Substitutions in a minibinder against a Stappia response regulator

The target is a response regulator from Stappia, with the sequence: MTARVLIVDDAITLTGFLKDLIEQDGYLVDTADTAGTARAALSAHPPDIVLLDAELPDGTGYALCQSMRGDPLSREIPVVMMSACSRAVDIEKGQALGADAHLAKPFTASELMSVVARLLTETPGLAGRANA

The starting design is an 84-residue minibinder: SEKEEIERMIKILKSDGLVIAQMIEVIIKRIKELREELEEEEDEEEREEIEEEIEVAREILRILEKLGEMLMEALKELKEALEQ

Predicted structure:
Amino acid sequence: MTARVLIVDDAITLTGFLKDLIEQDGYLVDTADTAGTARAALSAHPPDIVLLDAELPDGTGYALCQSMRGDPLSREIPVVMMSACSRAVDIEKGQALGADAHLAKPFTASELMSVVARLLTETPGLAGRANA
Amino acid sequence: SEKEEIERMIKILKSDGLVIAQMIEVIIKRIKELREELEEEEDEEEREEIEEEIEVAREILRILEKLGEMLMEALKELKEALEQ
């Protein structure tokens, strides 16, 4: 059983590298470039983890994370926030809205894959879905 | 093997590409923010300072875009070598 990662980011070049590297580590990857398309993807192909940019063209990633926590279909899905802002208050904001981790841009492939693997192994019901 | 070495080099370049792509997006967003600040600023000395920041950010962007182009060309060459 292969874990599914949803990337929500409107930066096409960045999303391309993320998808390529994550797939190379054995995951299935879907992408969305707005909060609206992310909501559609959450319904159509529920992911096991979401990588979520803090700034989206139709709102903030924080608002999407908050709405995921209010929806029974998505409230247990681990969320990693990706943002240029990594101050303690920004991390605390993400945590208060339900994010499980925060990656400060620019982050490395190693940092990305470590966070993904950790959250998939630490989340009840998902531990068997992390690639070995 | 020679094939395994090429594959290792490709992975390194993809990891570098991930970092460069993020730096480009951060700089583009910073330029957009500075332009919005400039539209709202009426003090000429402050406007000049903002314009200088925009020019520095544009120069950083040009350097990063050139690095990205070189990286993409290197990736193309390595992928072609792998397929031979």
């Amino acid at each position: 059983m292969t874990a599914r990662v949803l990337i929500v980011d409107d930066a096409i070049t960045l999303t391309g590298f993320l998808k390529d590297l994550i797939e190379q580590d054995g995951y299935l990857v879907d992408t969305a470039d707005t909060a609206g398309t992310a909501r559609a993807a959450l319904s159509a192909h529920p992911p096991d983890i979401v990588l979520l940019d803090a700034e989206l063209p139709d709102g903030t990633g924080y608002a999407l994370c908050q709405s995921m926590r209010g929806d029974p279909l998505s409230r247990e899905i681990p969320v990693v926030m990706m943002s240029a802002c990594s101050r303690a208050v920004d991390i605390e904001k993400g945590q208060a809205l339900g994010a499980d981790a925060h990656l400060a841009k620019p982050f490395t492939a190693s940092e990305l894959m470590s966070v993904v693997a950790r959250l998939l192994t630490e989340t009840p019901g998902l531990a068997g879905r992390a690639n070995a | 093997s020679e094939k395994e070495e090429i594959e290792r080099m490709i992975k390194i370049l993809k990891s570098d590409g991930l970092v460069i792509a993020q730096m480009i997006e951060v700089i583009i967003k910073r330029i957009k923010e500075l332009r919005e600040e400039l539209e709202e600023e009426e003090d000429e000395e402050e406007r000049e300072e903002i314009e200088e920041e925009i020019e520095v950010a544009r120069e950083i962007l040009r350097i990063l875009e050139k690095l990205g182009e070189m990286l993409m060309e290197a990736l193309k060459e390595l992928k072609e070598a792998l397929e031979q």

All structures and binding outcomes described here are computed predictions, not measurements.

Trial 1. Benchmarked against the starting design, the first incumbent, the L18V variant ranks lower for predicted binding. Binder L18, in helix 1, lies against a hydrophobic patch formed by target F17, L18, L21 and A109. Valine keeps target F17 and L18 and picks up F107, but no longer reaches L21 or A109. Elsewhere, binder K14 gains a hydrogen bond to target Q24, and binder M23 leaves target P106. In this setting the shorter side chain probably underfills the patch.

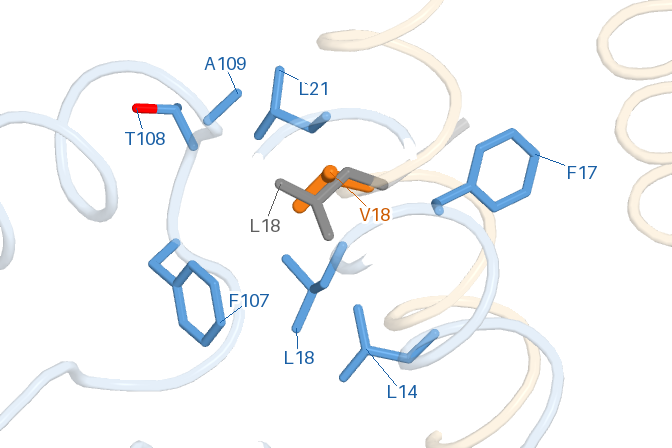
L18V beside target F17, L18, L21 and A109, with the old side chain in gray, the new one in orange and target residues in blue. Only one of the repeated predictions is pictured each time, with dashes for its possible hydrogen bonds; only those that persist from model to model count as bonds in the text.

Trial 2. In this model, L18K appears to leave the binder far worse at binding the target. The variant cannot be placed reliably on the target, so its contacts are unknown. A likely cause is the cost of burying a charged amine in the nonpolar patch that leucine covers.

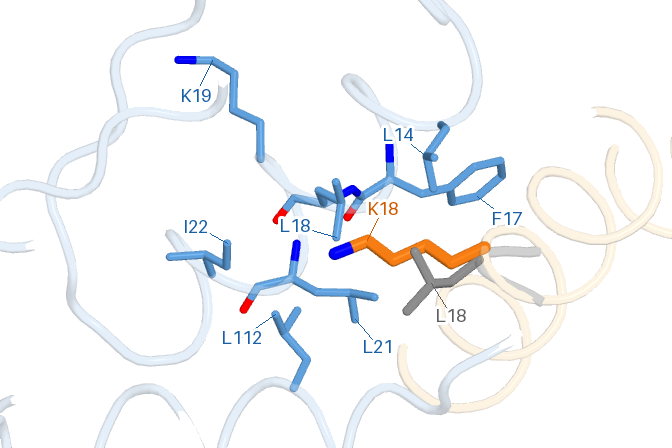
L18K laid onto the earlier design's pose, near target L14, F17, L18 and L21.

Trial 3. Swapping in L18E is predicted to weaken binding greatly. Glutamate, too, yields no dependable bound arrangement. Since both charges fare badly, the patch around target F17, L18 and L21 seems to need a nonpolar partner.

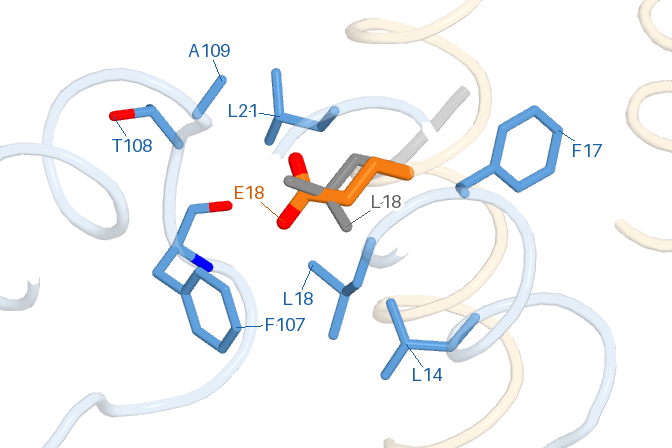
L18E with target F17, L18, L21 and A109.

Trial 4. Against the incumbent, the K11A variant ranks lower for predicted binding. Binder K11, in helix 1, only grazes target Q24, and alanine makes no lasting contact. So small a change does not explain the result, although the lysine may offer some longer-range attraction to acidic residues such as target D25.

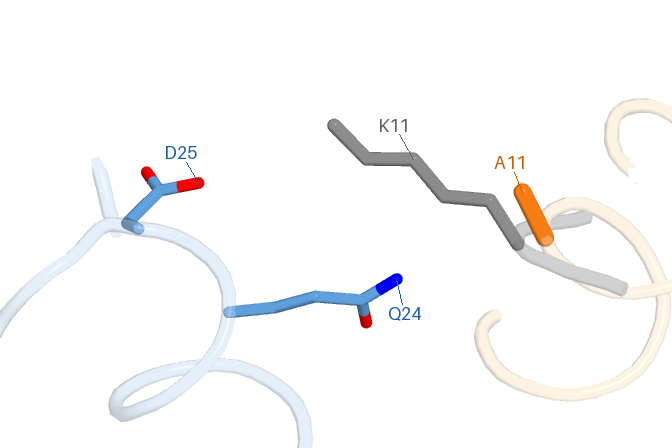
K11A with target Q24 and D25.

Trial 5. In the model, V19Q appears to make the design a poorer binder. At this helix 1 position, both side chains merely brush target P106, F107 and T108. The differences lie elsewhere: binder K14 gains a hydrogen bond to target Q24 and binder K79 a salt bridge to target D20, while binder L18 and M23 lose their packing against target F17 and P106, respectively. The new polar contacts apparently do not repay the lost packing.

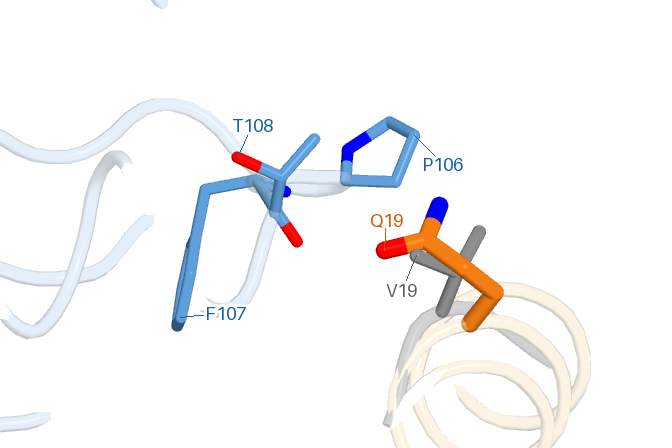
V19Q with target P106, F107 and T108.

Trial 6. Introducing A21L is expected to give a stronger binder. The alanine, in helix 1, touches only target L14, whereas leucine spans target T13, L14 and F17. Binder L18 trades target F17 for target L14, and binder V19 settles against target T108. The larger side chain probably helps by covering nonpolar surface on the target helix that alanine leaves open. The A21L variant becomes the incumbent.

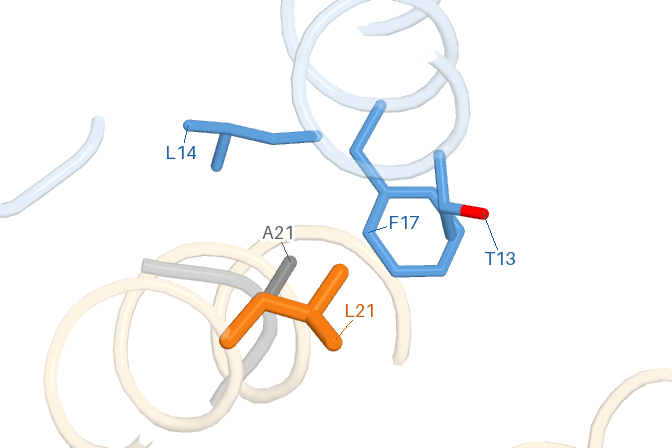
A21L with target T13, L14 and F17.

Trial 7. Compared with the new incumbent, the Q22T variant ranks lower for predicted binding. Binder Q22, in helix 1, fits against target L14, K105, P106 and F107 and hydrogen-bonds to the F107 backbone. Threonine retains all of this, so its own contacts do not explain the decline. The shorter, branched side chain may shift its neighbours: binder K14 loses target F17, and binder L18 exchanges target L14 for F107.

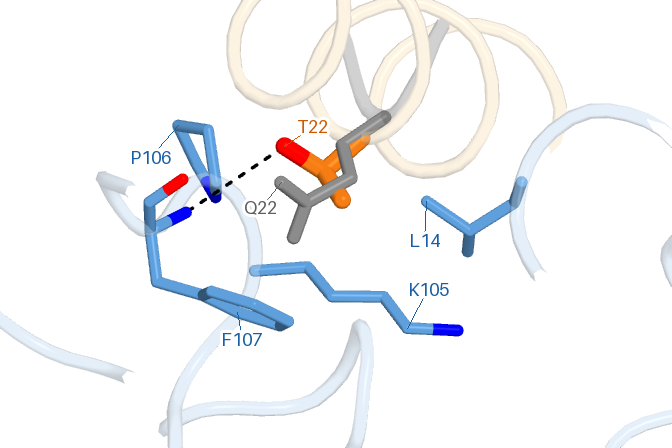
Q22T with target L14, K105, P106 and F107.

Trial 8. In this model, K11R appears to leave the binder no better or worse. Lysine makes only glancing contact with target L21 and Q24, while arginine rests against Q24. The positive charge is preserved, which may be why arginine is tolerated where alanine is not. The closer contact brings no evident advantage, and the incumbent keeps K11.

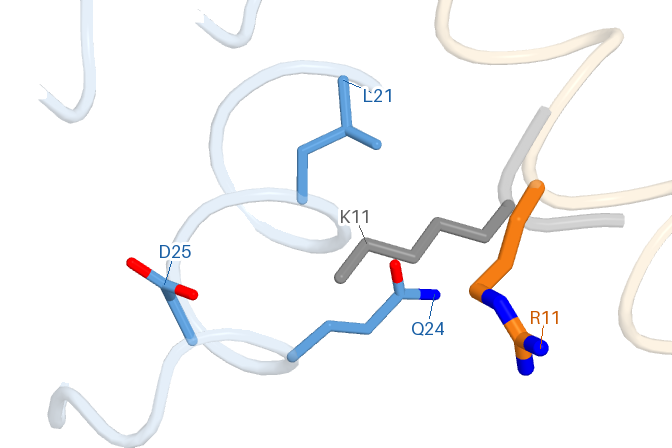
K11R with target L21, Q24 and D25.

Trial 9. Swapping in K14E is predicted to give a weaker binder. Binder K14, in helix 1, lies along target F17, D20 and L21 and forms a salt bridge with D20. Glutamate still meets target F17 and L21 and hydrogen-bonds to Q24, but the salt bridge is gone. Packing also shifts, with binder V19 losing target T108 and binder Q22 losing target K105, and binder E25 comes close to the acidic target D9 and D10. Charge repulsion and these rearrangements plausibly share responsibility.

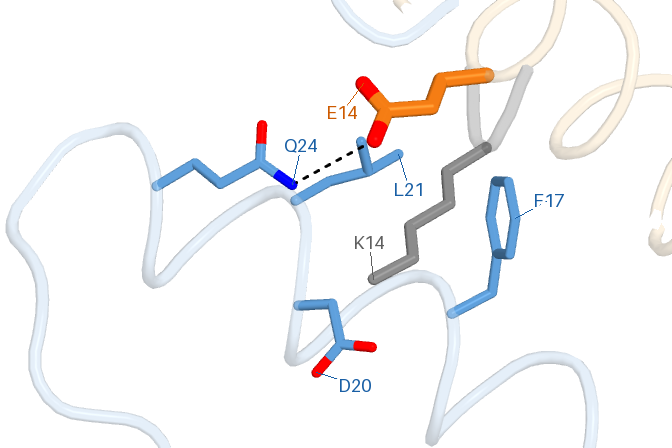
K14E with target F17, D20, L21 and Q24.

Trial 10. Benchmarked against the incumbent, the E25Q variant ranks far lower for predicted binding. Binder E25, in helix 1, sits against target K105 and forms a salt bridge with it, despite the like charge of target D53 nearby. With glutamine, no trustworthy placement emerges. Because glutamine is similar in size but neutral, the charge pairing with target K105 is probably an important anchor.

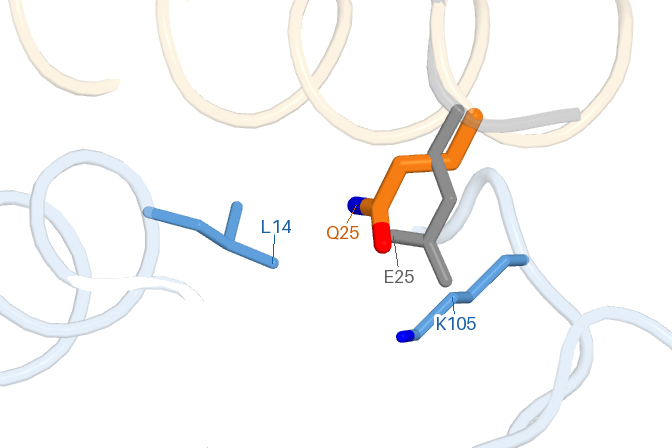
E25Q laid onto the earlier design's pose, near target L14 and K105.

Trial 11. In the model, E25D appears to worsen binding. Aspartate keeps the salt bridge to target K105 and touches target A11, but lies near target D9 and D10 as well as D53. Binder K29 gains salt bridges to target D10 and D53 while approaching the like-charged target K105. Binder K14 loses its bridge to target D20, and binder L18 loses target L14. Charge alone seems insufficient: glutamate's extra length may let it reach the lysine without disturbing the rest of the interface.

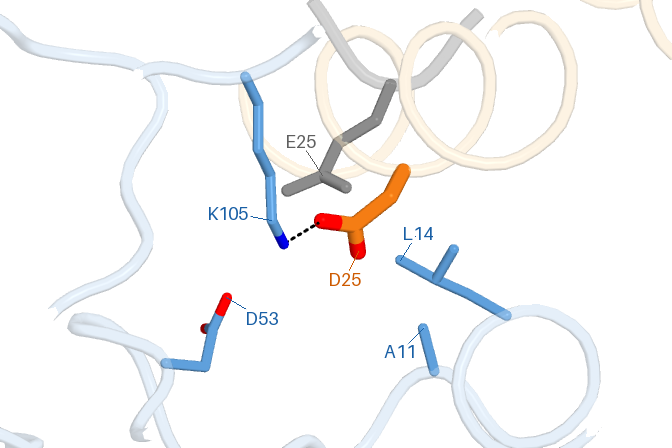
E25D with target A11, L14, D53 and K105.

Trial 12. Introducing L18V into the incumbent is expected to strengthen binding. Leucine here contacts target L14, L18, L21 and A109, and valine keeps only target L14 and L18, so the contacts alone do not explain the gain. The same substitution is unfavorable in trial 1, and the backgrounds differ only by A21L. With binder L21 covering target L14 and F17 one helical turn away, a smaller residue at position 18 may fit more comfortably. L18V+A21L becomes the incumbent.

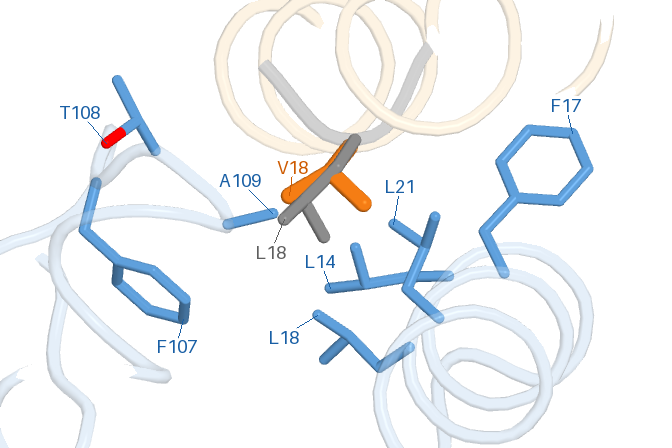
L18V with target L14, F17, L18, L21 and A109.

Trial 13. The K32R variant ranks about level with the incumbent for predicted binding. Neither lysine nor arginine at this helix 1 position makes a persistent contact with the target. A charge-preserving change outside the interface would be expected to matter little, and it is not carried forward.

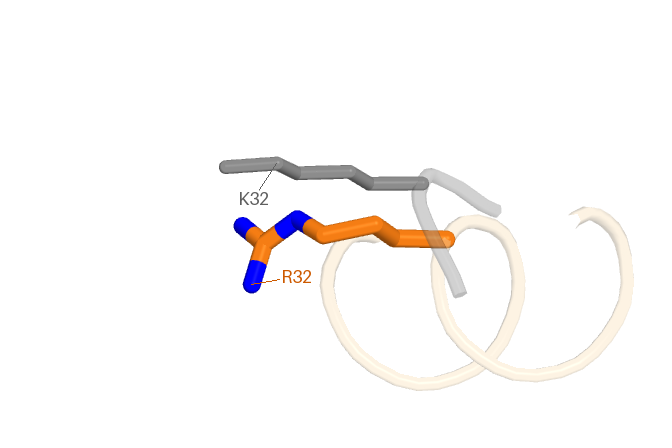
K32R, with no target residue close enough to be drawn.

Trial 14. In this model, K14L appears to leave binding essentially unchanged. Leucine maintains the packing against target F17 and L21 but gives up the contact and salt bridge with target D20. The bridge therefore seems dispensable when a nonpolar side chain takes over, which suggests that the K14E penalty reflects the added negative charge more than the missing bridge. The incumbent keeps K14.

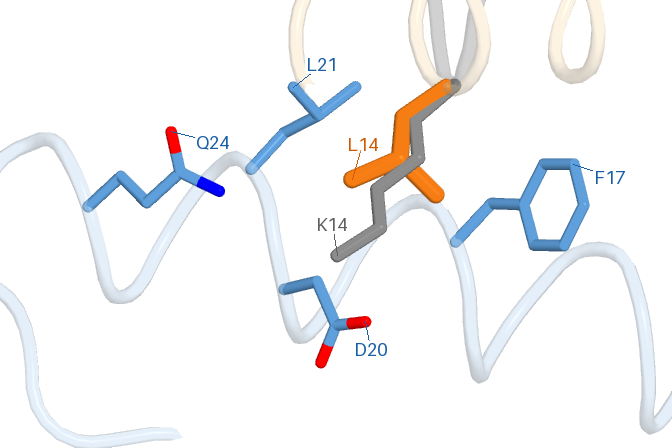
K14L with target F17, D20, L21 and Q24.

Trial 15. Swapping in Q22I is predicted to leave a much weaker binder. Isoleucine still contacts target L14, K105, P106 and F107, but its side chain cannot hydrogen-bond to the F107 backbone and may bury that polar group without a partner. Threonine, which is also branched but keeps the bond, costs less in trial 7. This points to the hydrogen bond as important, although the two trials use different incumbents.

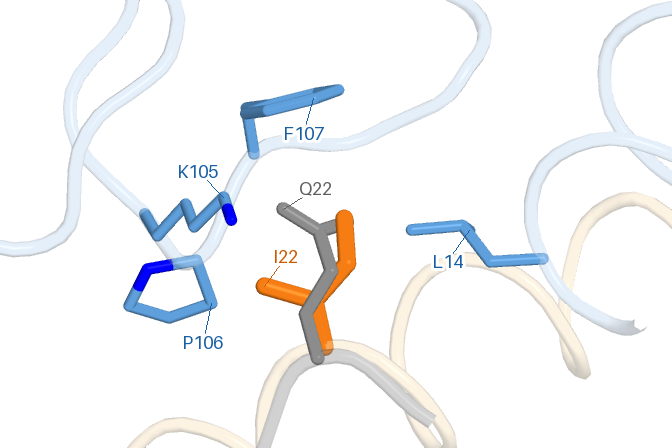
Q22I with target L14, K105, P106 and F107.

Trial 16. Set against the incumbent, the A74R variant ranks about equally for predicted binding. Binder position 74, in helix 2, has no stable contact with the target as either alanine or arginine, although its neighbour L75 touches target F17. The long, charged side chain is presumably accommodated away from the interface. The substitution is not adopted.

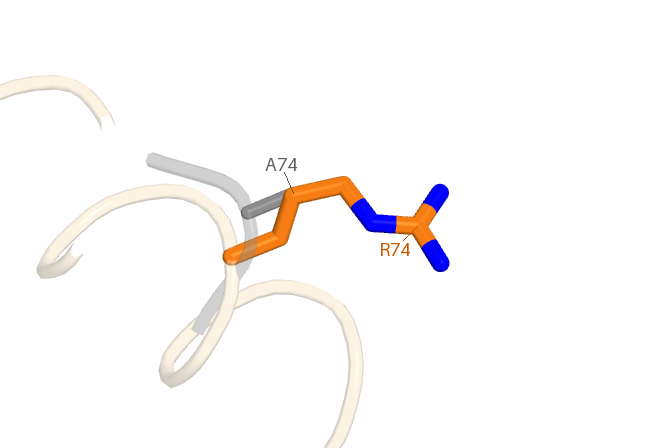
A74R, with no target residue near enough to be shown.

The best design overall is L18V+A21L, which ranks far above the starting design for predicted binding and has a confidently modelled interface. Its sequence is: SEKEEIERMIKILKSDGVVILQMIEVIIKRIKELREELEEEEDEEEREEIEEEIEVAREILRILEKLGEMLMEALKELKEALEQ

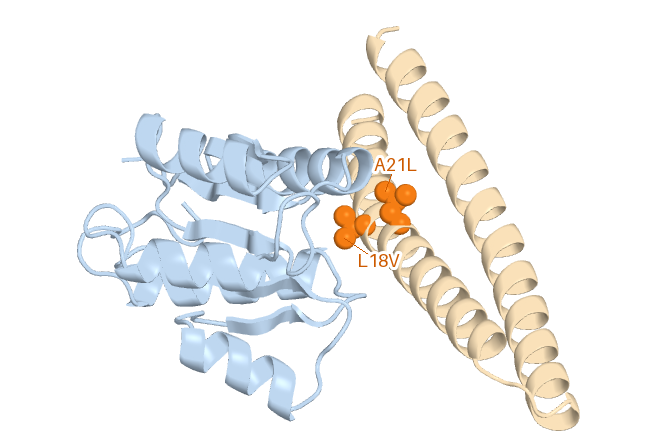
The whole final complex, with the target in pale blue, the binder in pale orange and the side chains changed by L18V+A21L as orange spheres.

For this target, the predictions favor a binder helix that combines nonpolar packing with well-placed polar anchors. Leucine is preferred to alanine at binder position 21, where it covers target T13, L14 and F17. Binder position 18 needs a nonpolar side chain sized to suit that neighbour: leucine alongside A21, but valine alongside L21. Binder V19, M23 and V26 meet the target loop at T108, P106 and K105, and binder L71, M72 and L75 from helix 2 gather on target F17, although of these only V19 is tested.

The favored anchors are glutamine at binder position 22, hydrogen-bonded to the backbone of target F107, and glutamate at position 25, paired with target K105. Binder K29 adds an untested salt bridge to target E55. The edge is more permissive, accepting lysine or arginine at binder position 11 and lysine or leucine at 14, while arginine at the noncontacting positions 32 and 74 makes little difference.

The predictions weigh most heavily against a charge at binder position 18, loss of the hydrogen bond at 22 and loss of the negative charge at 25. They also disfavor the shorter side chains of Q22T and E25D, the charge reversal of K14E, the truncation of K11A and the polar replacement V19Q.